Designing a helical minibinder for a fungal Orf172 domain

The chemical problem at this site is to cover greasy side chains while satisfying the charged groups and exposed backbone of the loops around them. The target is the bacteriophage T5 Orf172 DNA-binding domain-containing protein from Paramarasmius palmivorus, possibly just one domain of it. All structures and binding outcomes here come from computation, and none from experiment.

Target sequence: MLNTVSKVVSTLEKPLSSAEAPGSIYGFELVNEDPNGVLLFKIGRTERPVPVRQDEWIKKNCFGMDQVWVEDPVHVACCHRVESLVHKRLDEMGFERFTGYCSQCKHRHREIFIIPNRRSWDEVVKPLIEEIEAEVMKRA

Starting binder sequence: DMELIKRVLDLFVELEVAIEAGDQNQAWKIFFRIYRIIVQIEDPEDRARLMARLKEFQERINQ

Predicted starting complex, target first:
């Protein structure tokens, strides 16, 4: 059996950046219709109040798609590290990312994940954030 | 995968129509519908080929 070094594990072993700060991990669905299909889900961080960041994303109108925001973002002590690890862990779990430029919002998206269903925040992403936060805090 | 591939090919036709009509919002809607189907295709060669073709449309939508 081949042993694969996890990017999550190797990142957890690195010292925190001097730019590290408390903040929130948030998420929103880019709505594309089919409620029974997989979802496009953007996961990000902000050091500012989530409603402020939400207003910014809504005004960008990325891809001309409606946004459905989670109501319970997760506040964490190290939002840069936690966001990075959540993305890496989702990669390791096999979730695809969409990466692409949108000329309507002038933003290259790198953090849109393909997630199984509309309950994905509560059932997949939020537990993952909380697990990652606990691991980060153990090493702090 | 055969049913998924057939759906993707049909949607490429619709995507072309939306792009030629200049309906950017409809084009993105169809684009992401295609993308969501492609990521469910199990055969990696088919998935990669269809994804490459879809990405060519992405550039056209952004123009």
């Amino acid at each position: 059996m081949l042993n694969t070094v996890s990017k999550v594990v190797s990142t957890l072993e690195k010292p925190l950046s001097s730019a590290e700060a408390p903040g929130s991990i948030y998420g929103f669905e880019l709505v594309n219709e089919d409620p029974n299909g997989v979802l496009l889900f953007k996961i990000g961080r902000t050091e500012r109040p989530v409603p402020v960041r939400q207003d910014e994303w809504i005004k960008k109108n990325c891809f001309g798609m409606d946004q459905v925001w989670v109501e319970d973002p997760v506040h964490v002590a190290c939002c840069h590290r936690v966001e990075s690890l959540v993305h890496k862990r989702l990669d390791e779990m096999g979730f695809e990312r969409f990466t692409g430029y949108c000329s309507q919002c002038k933003h290259r998206h790198r953090e849109i994940f393909i997630i199984p269903n509309r309950r994905s925040w509560d059932e997949v992403v939020k537990p993952l954030i909380e697990e990652i936060e606990a691991e980060v805090m153990k090493r702090a | 995968d055969m049913e998924l591939i057939k759906r993707v090919l049909d949607l490429f036709v619709e995507l072309e129509v939306a792009i030629e009509a200049g309906d950017q919002n409809q084009a993105w809607k169809i684009f992401f519908r295609i993308y969501r189907i492609i990521v469910q295709i199990e055969d990696p060669e088919d998935r990669a080929r269809l994804m490459a073709r879809l990405k060519e449309f992405q550039e056209r939508i952004n123009q």

The 63-residue binder lays its second helix across the target's Leu40, Phe63, Met65, Phe98 and Ile114, while its third helix reaches the target loop around Tyr101. Every mutation is in the binder, and each candidate is built on and compared with the best design so far.

The first candidate, p.Asn25Arg/p.Phe32Glu/p.Gln58Val, is predicted to bind more weakly. It has no reliable pose, so only the original contacts can guide an explanation. Binder Phe32 sits among target Leu40, Phe63, Met65 and Phe98, where burying a carboxylate would probably be costly. Binder Asn25, which hydrogen bonds to target Gln104, is also replaced.

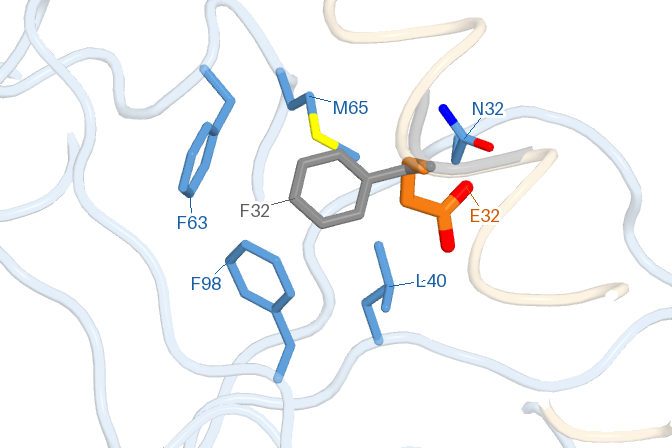
The p.Phe32Glu mutation is laid onto the earlier pose near target Leu40, Phe63, Met65 and Phe98, with the old side chain gray, the new one orange and target residues blue. These views use one predicted model apiece and draw its polar contacts as dashes; the text goes by what most predictions agree on, which may be fewer bonds.

With p.Phe32Tyr/p.Arg33Gln/p.Tyr35Met, the modelled interaction gets weaker. Its placement is uncertain too. The mutations bring a hydroxyl to the greasy patch, remove a salt bridge to target Glu33, and give up a ring that rests on target Phe98 and Ile114 and hydrogen bonds to the Arg97 backbone. Any of these could contribute.

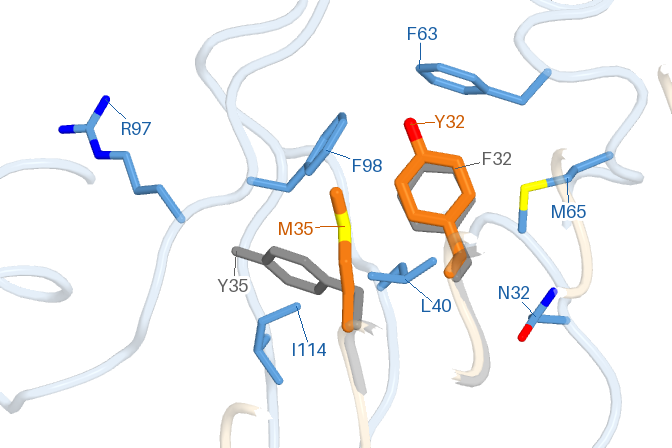
The p.Phe32Tyr/p.Tyr35Met mutations are laid onto the earlier pose near target Leu40, Phe63, Arg97, Phe98 and Ile114.

Next, p.Lys29Asp/p.Asn62Asp is predicted to bind more weakly, with no dependable docking. Binder Lys29 pairs with target Glu33, so reversing its charge may bring repulsion. Binder Asn62 hydrogen bonds to target Ser103 and the Tyr101 and Ser103 backbone, and aspartate lacks its side-chain donor.

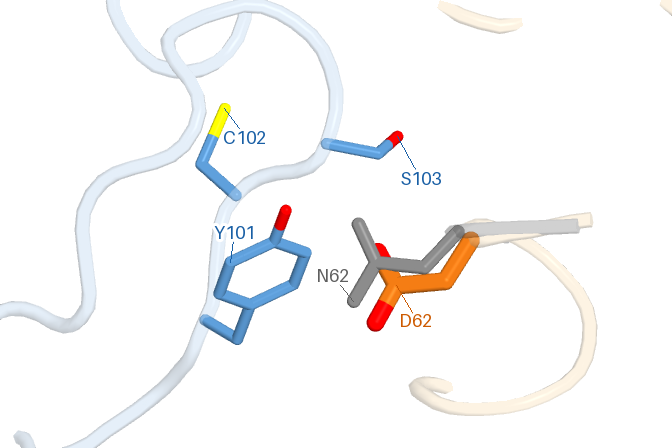
The p.Asn62Asp mutation is laid onto the earlier pose beside target Tyr101, Cys102 and Ser103.

The modelled interaction also weakens with p.Trp28Ile/p.Phe31Met/p.Gln58Met. In the starting design, binder Trp28 lies against target Phe63 and binder Phe31 against target Phe98. Losing both rings plausibly leaves these flat surfaces poorly covered, though there is no trustworthy pose to confirm it.

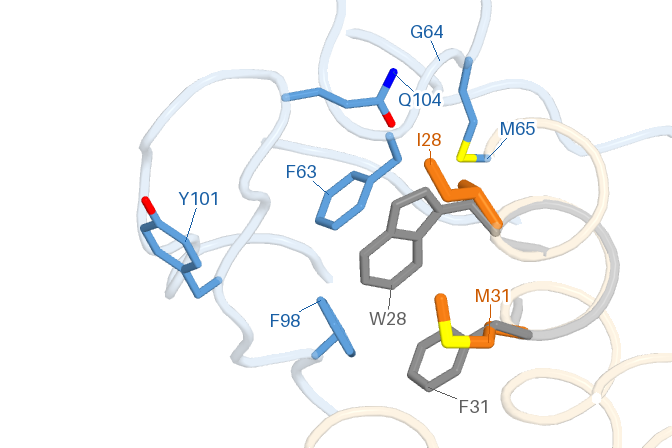
The p.Trp28Ile/p.Phe31Met mutations are laid onto the earlier pose near target Phe63, Met65 and Phe98.

Candidate p.Asn25Asp/p.Phe31Met/p.Gln58Ala is predicted to bind more weakly, and its position is unresolved. It keeps binder Trp28 but again loses the ring facing target Phe98, and it charges the partner of target Gln104. Binder Gln58 only grazes the target, so shortening it removes little direct contact.

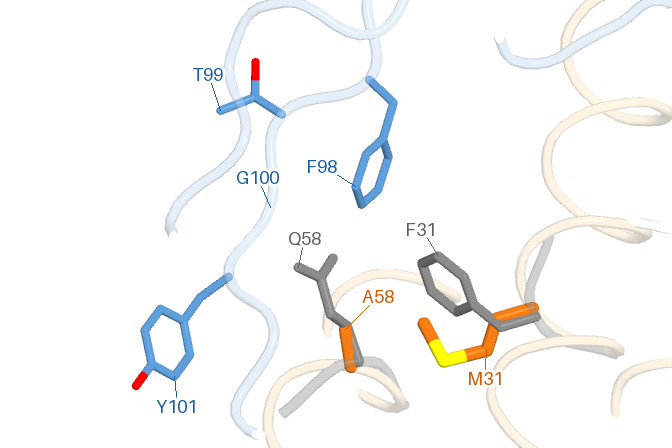
The p.Gln58Ala/p.Phe31Met mutations are laid onto the earlier pose beside target Phe98 through Tyr101.

For p.Trp28Asn/p.Tyr35Trp/p.Arg47Glu, the modelled interaction gets weaker. A small polar residue replaces the ring covering target Phe63, a larger ring faces target Phe98, and a charge reverses near target Glu96. Without a credible pose, their effects cannot be separated.

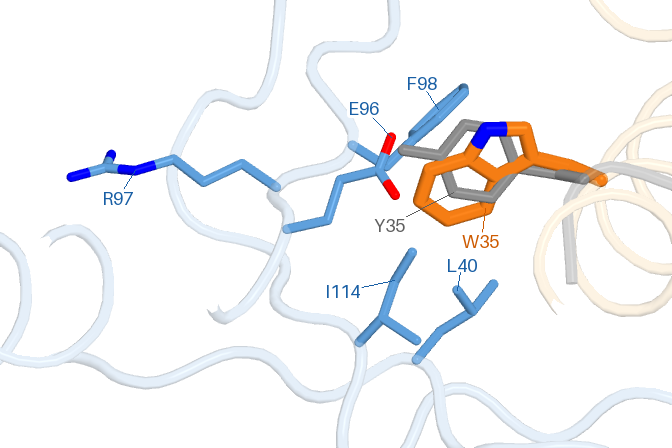
The p.Tyr35Trp mutation is shown with target Leu40, Glu96, Arg97, Phe98 and Ile114.

The combination p.Phe32Tyr/p.Arg36Lys/p.Val39Glu is predicted to bind more weakly and finds no convincing placement. Binder Arg36 hydrogen bonds to the backbone of target Asp34 and Val38, which lysine may bridge less well. The new glutamate could also repel target Glu96, and the hydroxyl again faces a greasy patch.

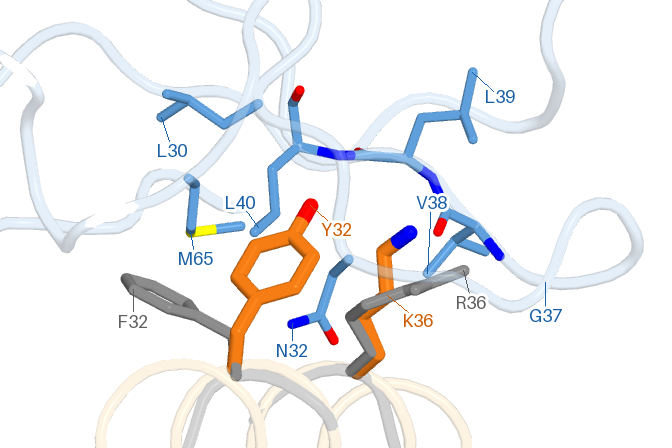
The p.Phe32Tyr/p.Arg36Lys mutations are laid onto the earlier pose near target Asn32, Val38, Leu40 and Met65.

With p.Asn25Leu/p.Arg36Asp/p.Gln40Ile, modelled binding weakens and the pose stays in doubt. Leucine cannot keep the hydrogen bond to target Gln104. Aspartate at binder position 36 would sit near both acidic Asp34 and nonpolar Val38 of the target, probably suiting neither.

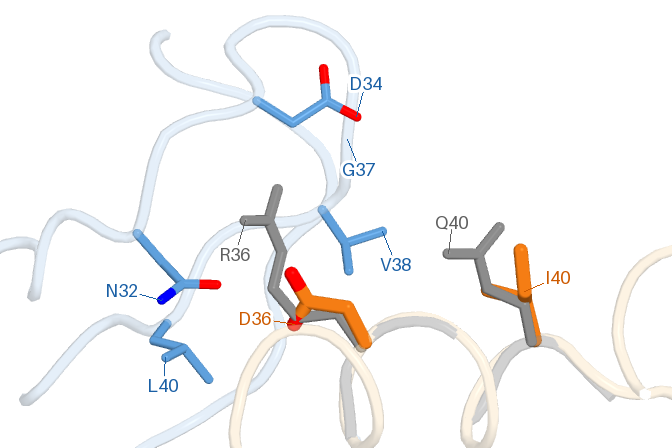
The p.Arg36Asp/p.Gln40Ile mutations are laid onto the earlier pose near target Asp34, Val38 and Leu40.

Candidate p.Lys29Leu/p.Gln40Ser/p.Gln58Tyr is predicted to bind more weakly. It gives up the salt bridge to target Glu33 and puts a bulky ring beside the target's Phe98 to Tyr101 stretch. Crowding is possible, but the pose is too uncertain to show it. The starting binder remains the best design so far.

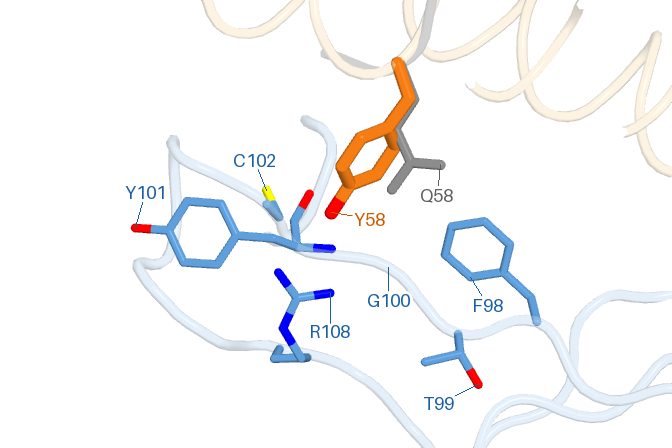
The p.Gln58Tyr mutation is laid onto the earlier pose beside target Phe98 through Cys102 and Arg108.

With p.Tyr35Trp/p.Gln58Glu, the modelled interaction gets much stronger. Binder Trp35 loses the tyrosine's backbone hydrogen bond but spreads over target Leu40, Glu96, Arg97, Phe98 and Ile114. Binder Glu58 turns a glancing contact into a hydrogen bond with the target Tyr101 backbone. Elsewhere, binder Arg36 gains a salt bridge to target Asp34, while binder Arg33 loses its own to target Glu33. Since Trp35 also appears in a weaker candidate, it is not sufficient in every setting. Both mutations carry forward.

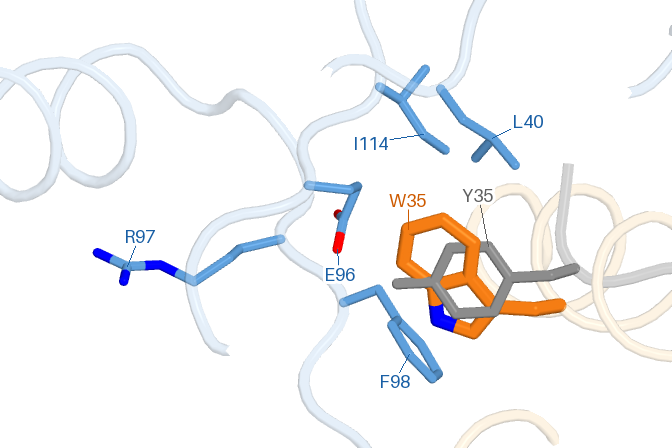
The p.Tyr35Trp mutation is shown among target Leu40, Glu96, Arg97, Phe98 and Ile114.

Candidate p.Lys29Ala/p.Phe32Met/p.Arg33Phe is predicted to bind more weakly. Binder Met32 keeps the phenylalanine's partners, binder Ala29 makes a backbone hydrogen bond with target Asn32, and binder Phe33 rests on target Asp34, an unpromising partner for a nonpolar ring. Binder Trp35 gains contacts with target Arg97 and Thr99 but leaves Leu40, Glu96 and Ile114. Less coverage of the greasy patch may explain the decline.

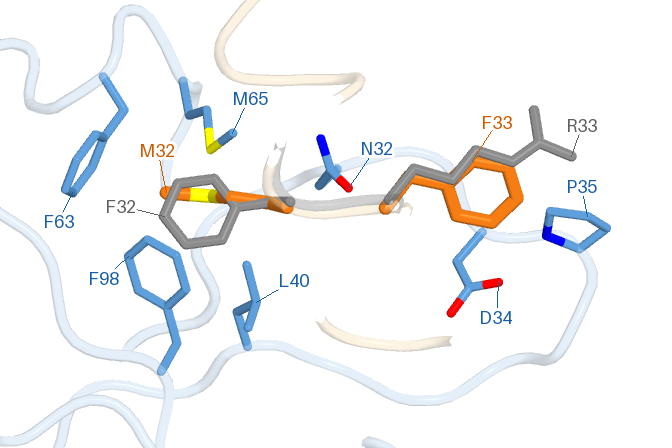
The p.Phe32Met/p.Arg33Phe mutations are shown with target Asp34, Leu40, Phe63, Met65 and Phe98.

The modelled interaction gets far weaker with p.Val17Lys/p.Val39Lys/p.Glu58Gln. Returning to glutamine loses the hydrogen bond to the target Tyr101 backbone, suggesting that the carboxylate, a better acceptor, matters. However, binder Lys39 changes the chemistry against target Glu96, and binder Lys17, away from the interface, could disturb the fold.

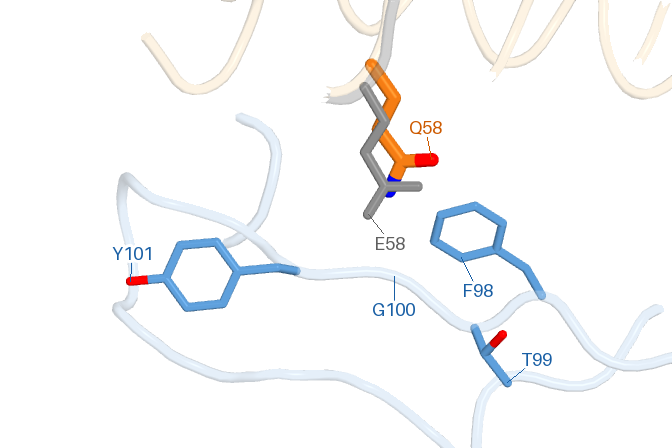
The p.Glu58Gln mutation is shown beside target Phe98, Thr99, Gly100 and Tyr101.

Predicted binding is about unchanged with p.Arg7Gln/p.Trp35Phe/p.Glu42Gln. Binder positions 7 and 42 make no lasting target contact, and binder Phe35 retains only target Phe98 and Ile114. A ring over this pair may therefore be enough, with the tryptophan's extra reach adding little. These mutations are not kept.

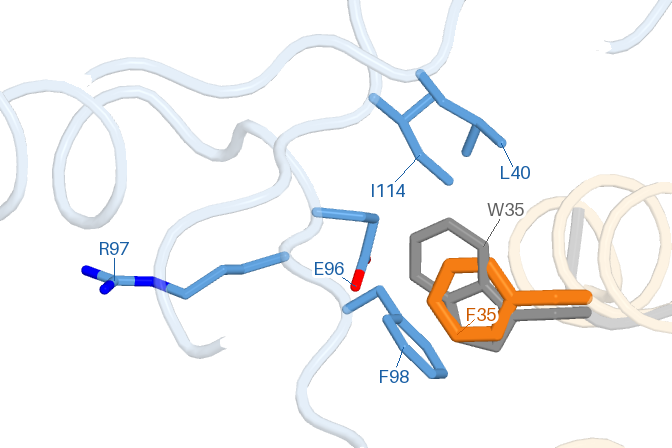
The p.Trp35Phe mutation is shown with target Leu40, Glu96, Arg97, Phe98 and Ile114.

Candidate p.Val39His/p.Glu58His/p.Asn62Phe is predicted to bind far more weakly, and no reliable pose emerges. It replaces both binder residues that hydrogen bond to the target Tyr101 backbone, and phenylalanine cannot reproduce the side-chain bonding to target Ser103. Rings may be too bulky here, although the histidine facing target Glu96 could share the blame.

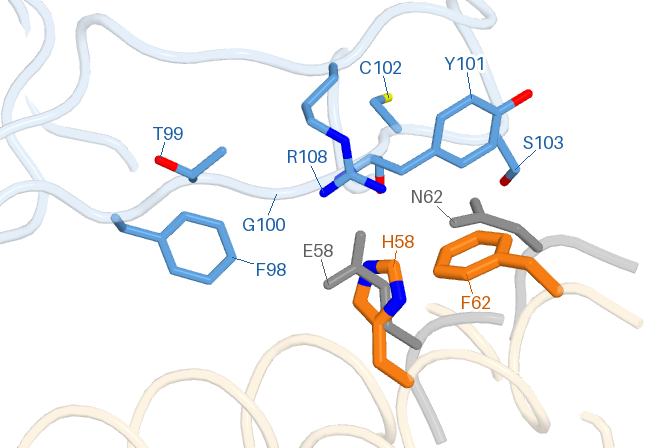
The p.Asn62Phe/p.Glu58His mutations are shown with target Phe98 through Ser103 and Arg108.

With p.Phe32Met/p.Arg36Ile/p.Lys55Leu, the modelled interaction gets stronger. Binder Ile36 trades the arginine's hydrogen bonds and salt bridge for nonpolar contact with target Val38, Leu40 and Ile114. Binder Met32 keeps the same neighbors, while binder Leu55 loses the lysine's bond to the target Thr99 backbone. Binder Trp35 again leaves target Leu40, but isoleucine now covers it, which may be why this Met32 candidate fares better than the earlier one. Binder Arg33 also gains bonds to the target Asn32 and Glu33 backbone. All three mutations carry forward.

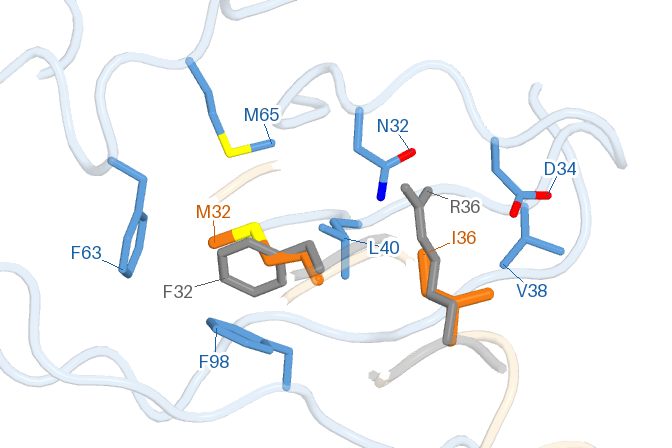
The p.Arg36Ile/p.Phe32Met mutations are shown with target Val38, Leu40, Phe63, Met65 and Phe98.

Candidate p.Asn25Asp/p.Met32Phe/p.Leu50Phe is predicted to bind far more weakly. Binder Asp25 loses the asparagine's close contact with target Gly64, and binder Arg33 loses its new backbone bonds. Restored binder Phe32 meets the same partners as methionine, and binder Phe50 has no steady target contact. These modest differences do not explain the size of the drop.

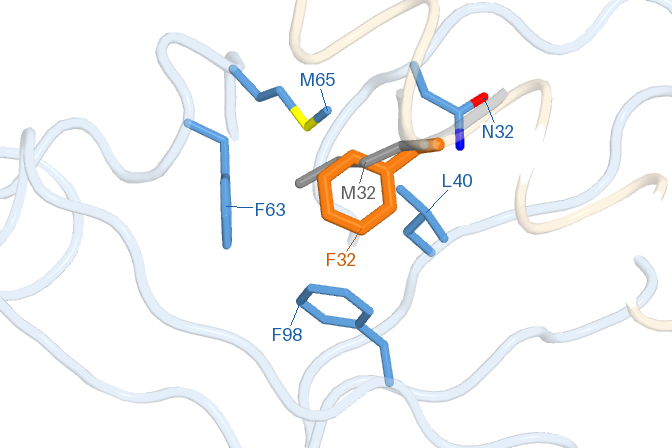
The p.Met32Phe mutation is shown with target Leu40, Phe63, Met65 and Phe98.

The p.Trp28Tyr/p.Lys29Arg/p.Gln40Arg candidate is predicted to bind more tightly. Binder Tyr28 keeps target Phe63, reaches Cys102 and Gln104, and hydrogen bonds to both the side chain and backbone of Ser103. Binder Gln24 and Asn25 regain bonds to target Ser103 and Gln104, respectively. The new arginines make little or no target contact, so a ring with a polar tip is the likeliest explanation, though it is not tested alone. All three mutations are kept.

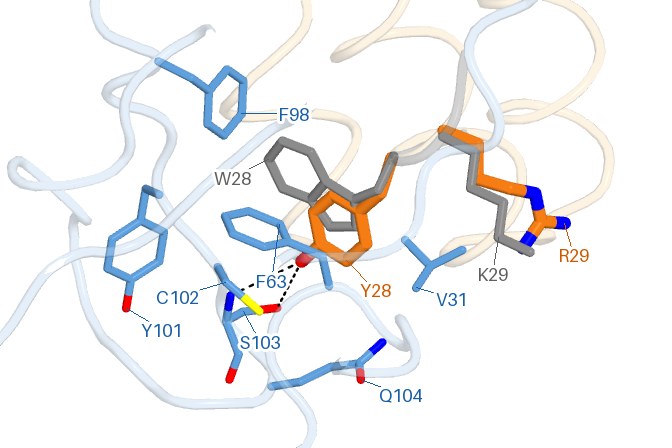
The p.Trp28Tyr/p.Lys29Arg mutations are shown with target Val31, Phe63, Cys102, Ser103 and Gln104.

This last candidate is the best overall, with a confidently modelled interface, and is predicted to bind far more tightly than the start. It carries p.Trp28Tyr/p.Lys29Arg/p.Phe32Met/p.Tyr35Trp/p.Arg36Ile/p.Gln40Arg/p.Lys55Leu/p.Gln58Glu.

Final binder sequence: DMELIKRVLDLFVELEVAIEAGDQNQAYRIFMRIWIIIVRIEDPEDRARLMARLLEFEERINQ

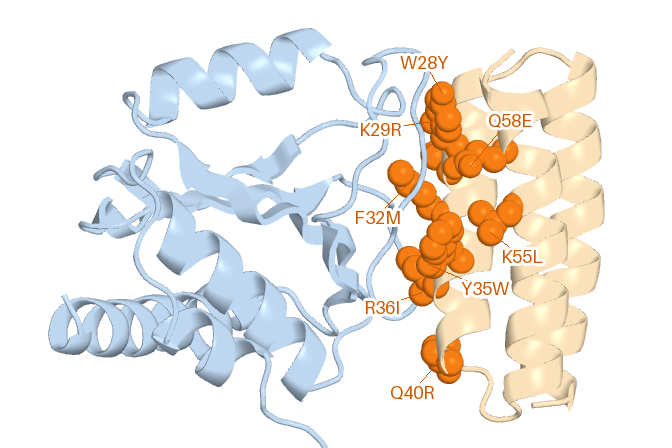
The final complex shows the target in pale blue, the binder in pale orange and the side chains that differ from the start as orange spheres.

The predictions favor a nonpolar center on the binder's second helix. That means Phe31 and a ring at position 35, tryptophan or phenylalanine, over target Phe98, with Met32 among target Leu40, Phe63, Met65 and Phe98. Binder Ile36 covers target Val38, Leu40 and Ile114, and binder Val39 meets target Glu96 and Ile114.

Along the target's Tyr101 to Gln104 loop, they favor hydrogen-bonding side chains. Binder Tyr28 bridges target Phe63 and Ser103, while binder Gln24, Asn25 and Asn62 bond to the loop. Binder Glu58 engages the target Tyr101 backbone and, in the final model, forms a salt bridge with target Arg108.

The predictions argue against acidic residues at binder positions 25, 32, 36 and 62, tyrosine at 32, loss of the rings at 28 and 31, and bulky rings at 58 and 62. Every candidate changes several residues together, so these preferences remain inferences about individual positions.